# Substitutions in a minibinder against a PepSY-like beta-lactamase inhibitor

The target is a PepSY-like beta-lactamase inhibitor from Prolixibacteraceae.

Target sequence: MDAKHFFTKLFSANKSTHTPPVVLTRFNQQFEHPLNVEWQKIGDQFEALFYKNELEHIARYAPTGEMTNLKVNLPLEQLPENIEAEAKKHGELMNVIRIENGKILKFELIVRDRQMNRYFLLISHEGEVIEKEKL

Starting binder: YEEMKKELIKFLKEKPMLPEIKEFFKKALKKVDDNKKDKKVLRRITLFLQRIQPQFVKEVAGEAGTEEFQNIRESFNMILEILYELLK

Predicted starting complex, target first:
């Protein structure tokens, strides 16, 4: 994908969609008092961006109402100790996202080293660095 | 802050990248400036940018050798450093 396409897609993702009632019902059952809920369609799925306790949440649903992915922006202090220890080998923690996809749990992190370079890290719940990318 | 803001404005003016992408960063910086005393808004802007920067790097990696890609990457870095400074 080129940069133009990326930003065009980014701008289009702001639009409200026709989210199925079954998805809306399941969302409201799973999350109490969500703030600033914004819906978008991603392929055949529906994604809610919202805030709860000042934390950004992204929940993705199949049209059947099944939640297929949950991303939660965590406070840095809530990162599990084993993941934190591995992340700090790469730099100072700047951001933490917990990802739940079915039974699979992963962490997306941003770290900043002493040279002010930032890195994206994808770490398994067991502490394995799956991916490292310079930002 | 004011020094960092001026530096980003100059960077966006002088460096080649598509006008709509420059506008994205100009609008983001304006939102930061308009809300520089509101840490709740600043934190939400920070979370948004921290989410999309890795997506940009991964999804546009095929253009990593281009000057435009590097200028966009640096624009993300500069505005995030401004936000980190304001949120201290």

All structures and outcomes here are computed, not measured, and real binding may differ.

## Step 1: K58N + V60N

K58N + V60N is predicted to impair binding relative to the starting design, which remains the reference. In binder helix 3, Lys58 lies against target Phe120 and forms a salt bridge with Glu131; the shorter, neutral asparagine does neither. Asn60 trades valine's packing on target Asp2, Ala3 and Phe6 for a hydrogen bond to the Ala3 backbone, and the binder shifts.

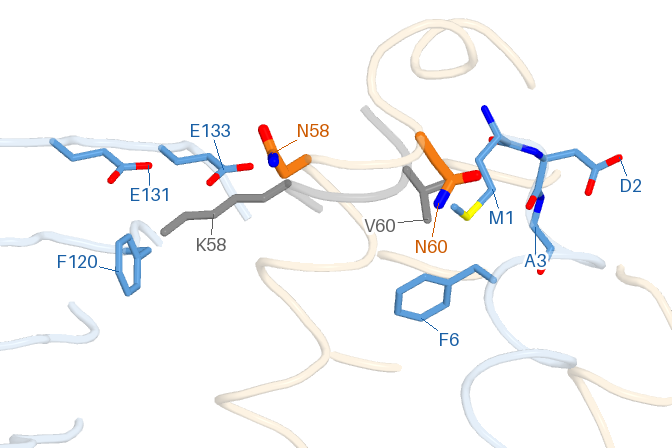
K58N + V60N near target Ala3, Phe6, Phe120 and Glu131, with old side chains gray, new ones orange and target residues blue. The close-ups each come from a single predicted structure, whose polar contacts are dashed; the text counts only contacts that most of the models share.

## Step 2: Q53K + E81M

Q53K + E81M is predicted to impair binding severely, leaving no reliable placement of the binder. In the reference, Gln53 hydrogen-bonds to target Arg118, while Glu81 in helix 4 pairs with Arg112 and Arg118. Adding a positive charge and removing a negative one probably suits these arginines poorly.

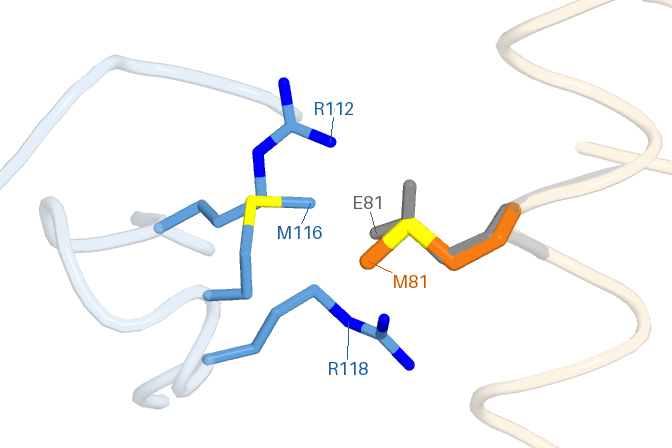
E81M overlaid on the reference pose, with target Arg112, Met116 and Arg118.

## Step 3: N77Y + E81A

With N77Y + E81A, predicted binding is greatly impaired and the pose again becomes uncertain. Bulky tyrosine replaces a helix 4 asparagine that hydrogen-bonds to target Arg118, and alanine cannot form salt bridges. The repeated loss of Glu81 implicates that residue, although neither step isolates it.

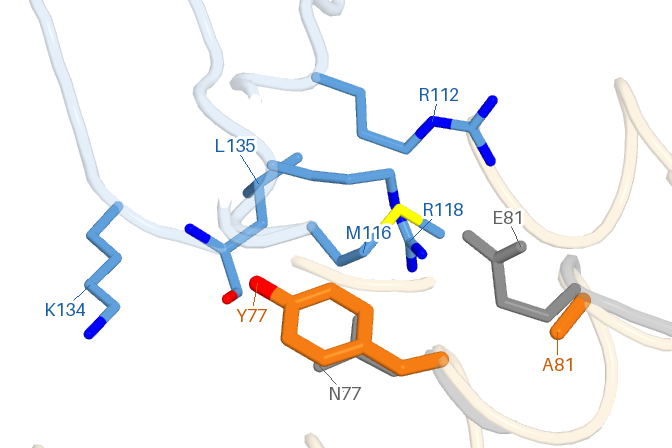
N77Y + E81A overlaid on the reference pose, with target Arg112, Arg118 and Leu135.

## Step 4: K40E + E63R

K40E + E63R leaves predicted binding about unchanged, and the reference stays. Binder Lys40 gives up its salt bridge with target Glu54. Loop residue Glu63 loses a hydrogen bond to the target's Ala3 backbone but also an unfavorable approach to Asp2. Neither replacement holds a lasting contact, suggesting that these interactions are dispensable or offset each other.

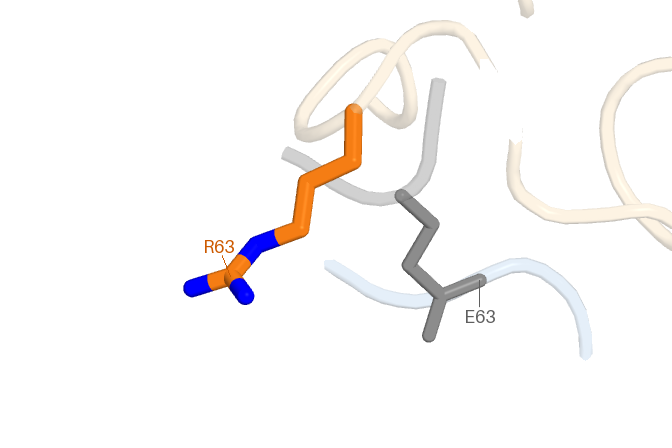
E63R, with the old binder overlaid on the new pose and no target residue near enough to show.

## Step 5: R44M + Q55F

R44M + Q55F is predicted to impair binding. In helix 3, Met44 still rests on target Tyr51 but lacks arginine's hydrogen bond to Asn36. Phe55 contacts target Phe6, as glutamine does, so the aromatic ring finds no new partner. Binder residues 53, 56 and 58 also lose contacts, which may contribute.

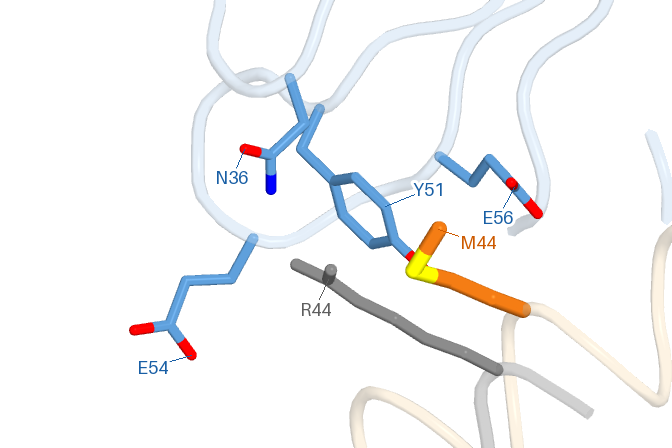
R44M with target Asn36, Tyr51, Glu54 and Glu56.

## Step 6: V57Q + V60N

Predicted binding holds steady with V57Q + V60N, which is not kept. Gln57 retains valine's contact with target Leu135, loses Glu133 and hydrogen-bonds to the Lys134 backbone. Asn60 again bonds to the target's Ala3 backbone. Its tolerance here points to K58N as the likelier problem in step 1, unless Gln57 compensates.

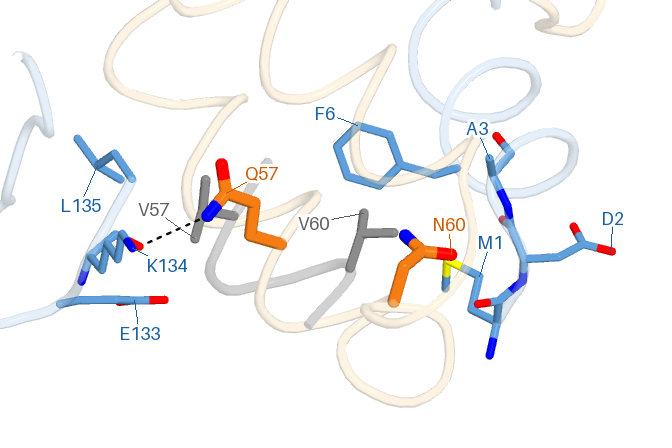
V57Q + V60N with target Ala3, Phe6, Lys134 and Leu135.

## Step 7: Q55V + K58E

Q55V + K58E is predicted to impair binding sharply, and no dependable pose emerges. Glutamate replaces the lysine paired with target Glu131, plausibly turning attraction into repulsion. Valine at 55, beside target Phe6, is short and less favorable in a helix, so it may share responsibility.

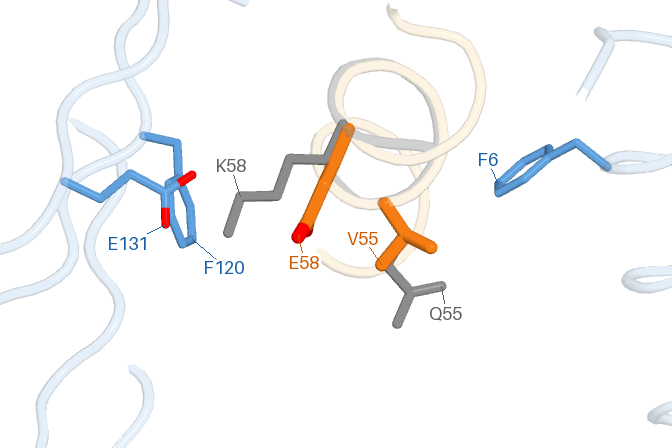
Q55V + K58E overlaid on the reference pose, with target Phe6, Phe120 and Glu131.

## Step 8: I21L + E59A

I21L + E59A has little effect on predicted binding and is set aside. In helix 2, Leu21 preserves isoleucine's packing on target Phe7 but not Ala3. Ala59 gives up glutamate's contacts with target Met1 and Phe6 and its salt bridge to Lys9. Gains elsewhere, including a hydrogen bond from binder Tyr84 to target Arg118, may balance these losses.

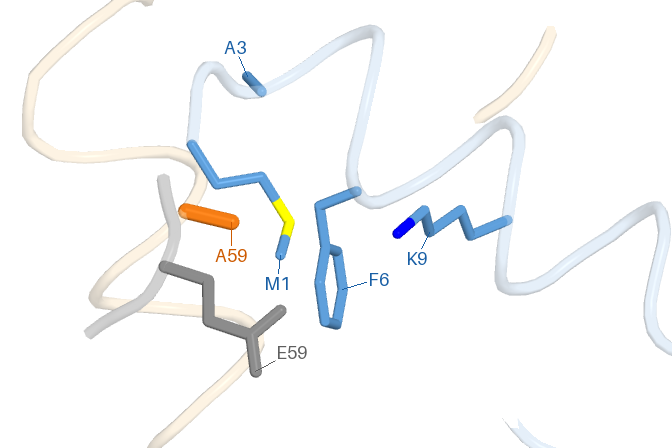
E59A with target Met1, Ala3, Phe6 and Lys9.

## Step 9: R51T + N77D

R51T + N77D is predicted to impair binding. Binder Arg51 reaches the target's strands, pairing with Glu56 and lying against Ile58, whereas short threonine only grazes that surface. Asp77 loses asparagine's hydrogen bond to target Arg118 and forms no salt bridge, so complementary charge alone appears insufficient.

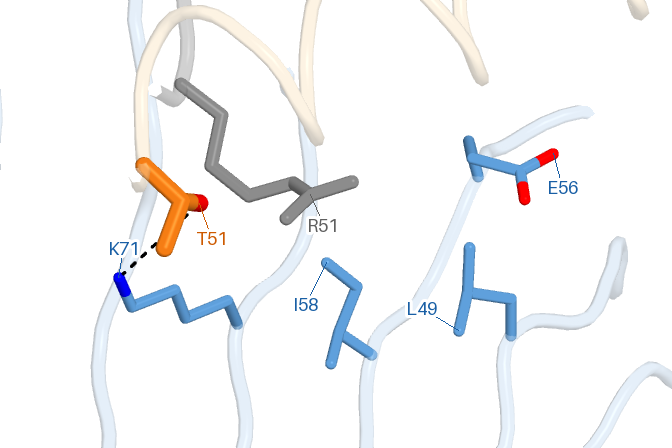
R51T with target Leu49, Glu56, Ile58 and Lys71.

## Step 10: R44I + Q53T

R44I + Q53T makes no appreciable difference to predicted binding, so the reference stands. Ile44 still packs against target Tyr51, and Thr53 against Leu135, but the hydrogen bonds to Asn36 and Arg118 disappear. Neither bond seems essential, though binder Phe25 and Asn77 gain contacts that could compensate.

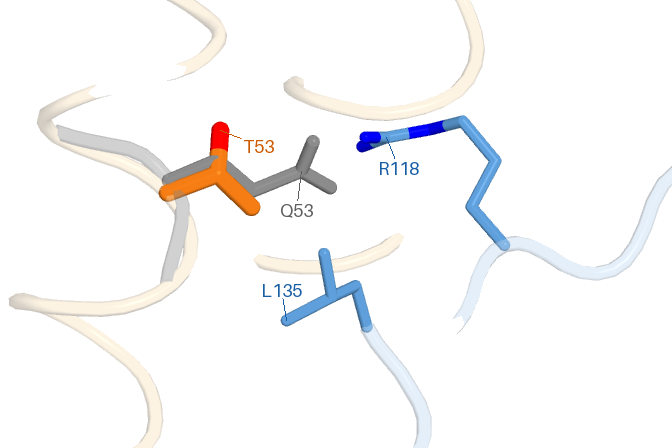
Q53T with target Arg118 and Leu135.

## Step 11: F25L + R44E

F25L + R44E is predicted to impair binding. In helix 2, Leu25 loses phenylalanine's marginal contact with target Phe7, and binder Leu18 and Ile21 also lose packing. Glu44 has little contact with target Tyr51 and no bond to Asn36. Its charge may be unwelcome near the target's Glu54 and Glu56.

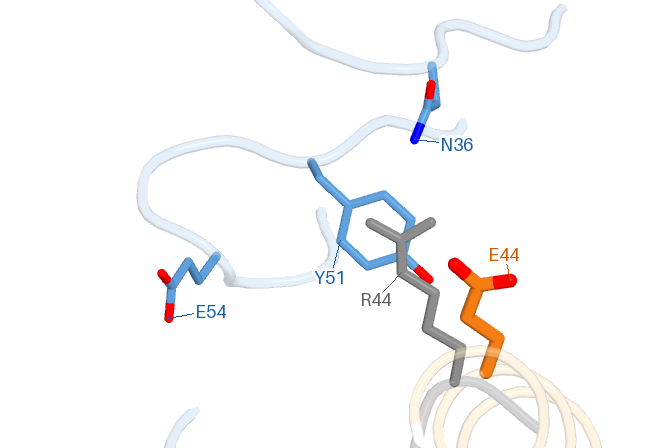
R44E with target Asn36, Tyr51 and Glu54.

## Step 12: R44W + V60R

For R44W + V60R, the prediction is impaired binding. Trp44 covers target Leu49 and Tyr51, while Arg60 hydrogen-bonds to the backbone of Met1 and Asp2. However, these positions lose their respective contacts with target Asn36 and Phe6, and the binder's Lys40 salt bridge breaks. The new contacts apparently do not repay the disturbance.

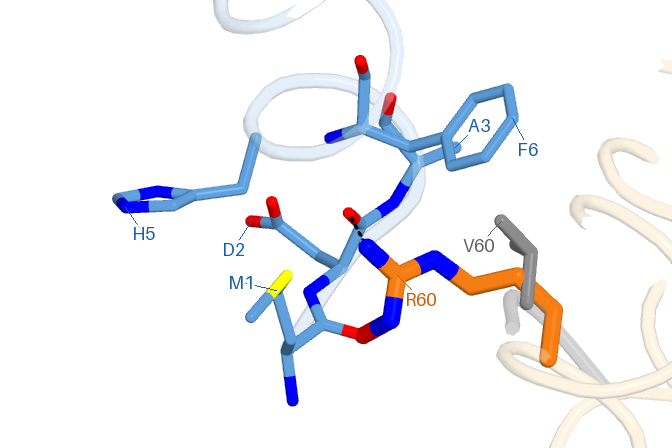
V60R with target Met1, Asp2, Ala3 and Phe6.

## Step 13: Q55R + Y84W

Q55R + Y84W is predicted to improve binding and becomes the reference. Arg55 keeps the contact with target Phe6, and Trp84 in helix 4 keeps that with Met94. The larger ring may cover methionine better, but the contacts do not explain the gain: the partners are unchanged, and binder Lys40, Arg44 and Gln53 lose polar interactions.

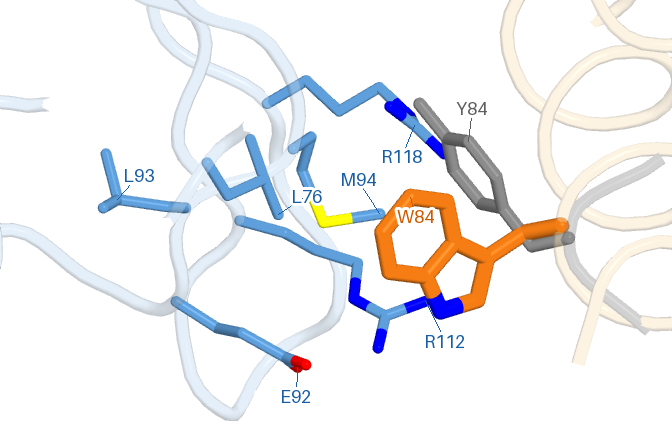
Y84W with target Leu76, Met94, Arg112 and Arg118.

## Step 14: L47F + P54I

Adding L47F + P54I is predicted to improve binding further, and both substitutions carry forward. Phe47 retains leucine's contacts with target Glu56 and Asn73 and also reaches hydrophobic Ile58. Ile54 packs on target Phe120 and Leu135 as proline does, while restoring a backbone NH that may steady helix 3. Binder Arg44 takes over the salt bridge to target Glu56 from Arg51.

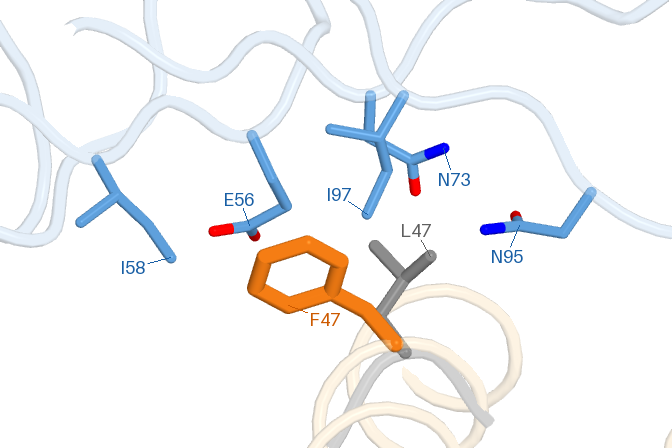
L47F with target Glu56, Ile58, Asn73 and Ile97.

## Step 15: V57M + E81D

V57M + E81D is predicted to impair binding heavily, despite modest local changes. Met57 keeps target Leu135 but loses Glu133. Asp81 preserves the salt bridges to target Arg112 and Arg118, though not glutamate's packing against Arg112. The shorter acid may draw the binder out of position, but the contacts do not account for so large a loss.

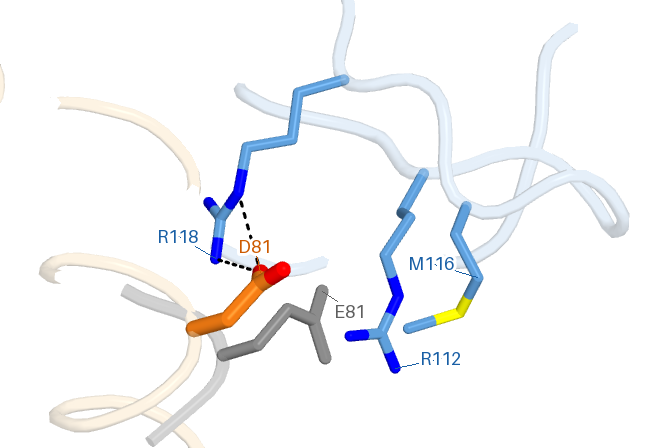
E81D with target Arg112, Met116 and Arg118.

## Step 16: F48V + R51Q

F48V + R51Q is predicted to improve binding and is kept. In the reference, Arg51 pairs with target Glu108 and packs on Ile97, but sits near positively charged Lys71. Neutral Gln51 hydrogen-bonds to both Lys71 and Glu108, probably relieving repulsion. Val48 largely withdraws from target Leu49, which binder Arg44 and Phe47 now contact; Arg44 also gains a salt bridge to target Glu38.

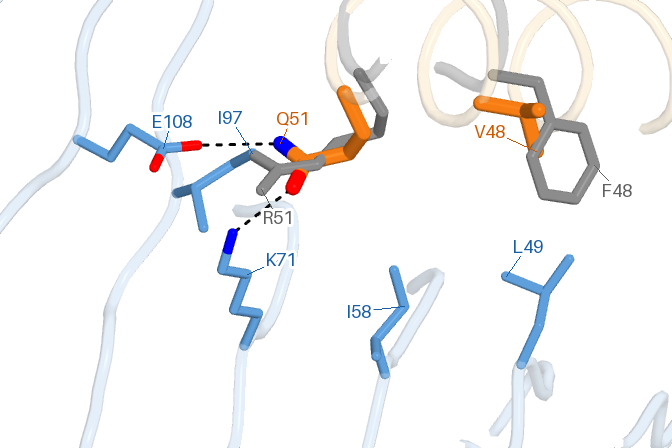
F48V + R51Q with target Leu49, Lys71, Ile97 and Glu108.

## The resulting design

The best design carries L47F + F48V + R51Q + P54I + Q55R + Y84W. It is predicted to bind far better than the start, with a confidently modelled interface.

Final binder: YEEMKKELIKFLKEKPMLPEIKEFFKKALKKVDDNKKDKKVLRRITFVLQQIQIRFVKEVAGEAGTEEFQNIRESFNMILEILWELLK

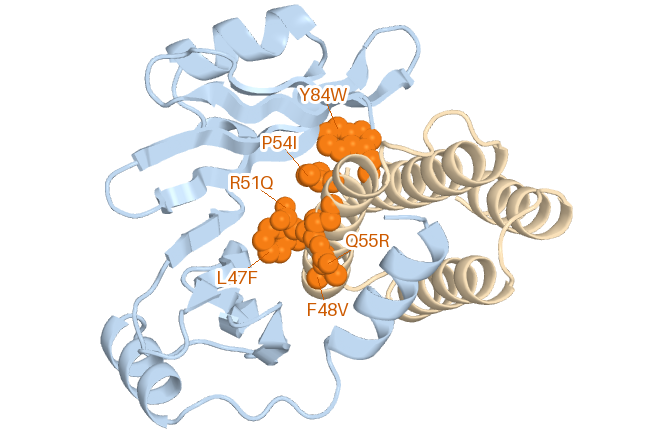
The final complex, with the target pale blue, the binder pale orange and substituted side chains as orange spheres.

## What the target favors

The predictions favor hydrophobic cover for target Phe6, Phe7, Leu10 and Phe11, supplied by binder Ile21, Phe24, Ile52, Phe56, Ile72 and Phe76. On the target's strands, they favor aromatic Phe47 against Ile58 and Ile97, aliphatic Ile54 against Phe120, and Trp84 against Met94. Neutral Gln51 suits the mixed charges of target Lys71 and Glu108. These substitutions arrive in pairs, with Val48 and Arg55 among them, so individual credit is uncertain.

The favored charges are binder Glu81 facing Arg112 and Arg118, Lys58 facing Glu131, and Arg44 facing Glu38 and Glu56, although isoleucine is tolerated at 44 in the starting design. Binder positions 40, 59 and 63 appear permissive.

The predictions argue against replacing Glu81, even with aspartate, or changing Lys58 or Asn77: every variant that does so fares worse. An acid at 44 also appears unfavorable, and extra bulk at 44 and 60 brings contacts without improving predicted binding.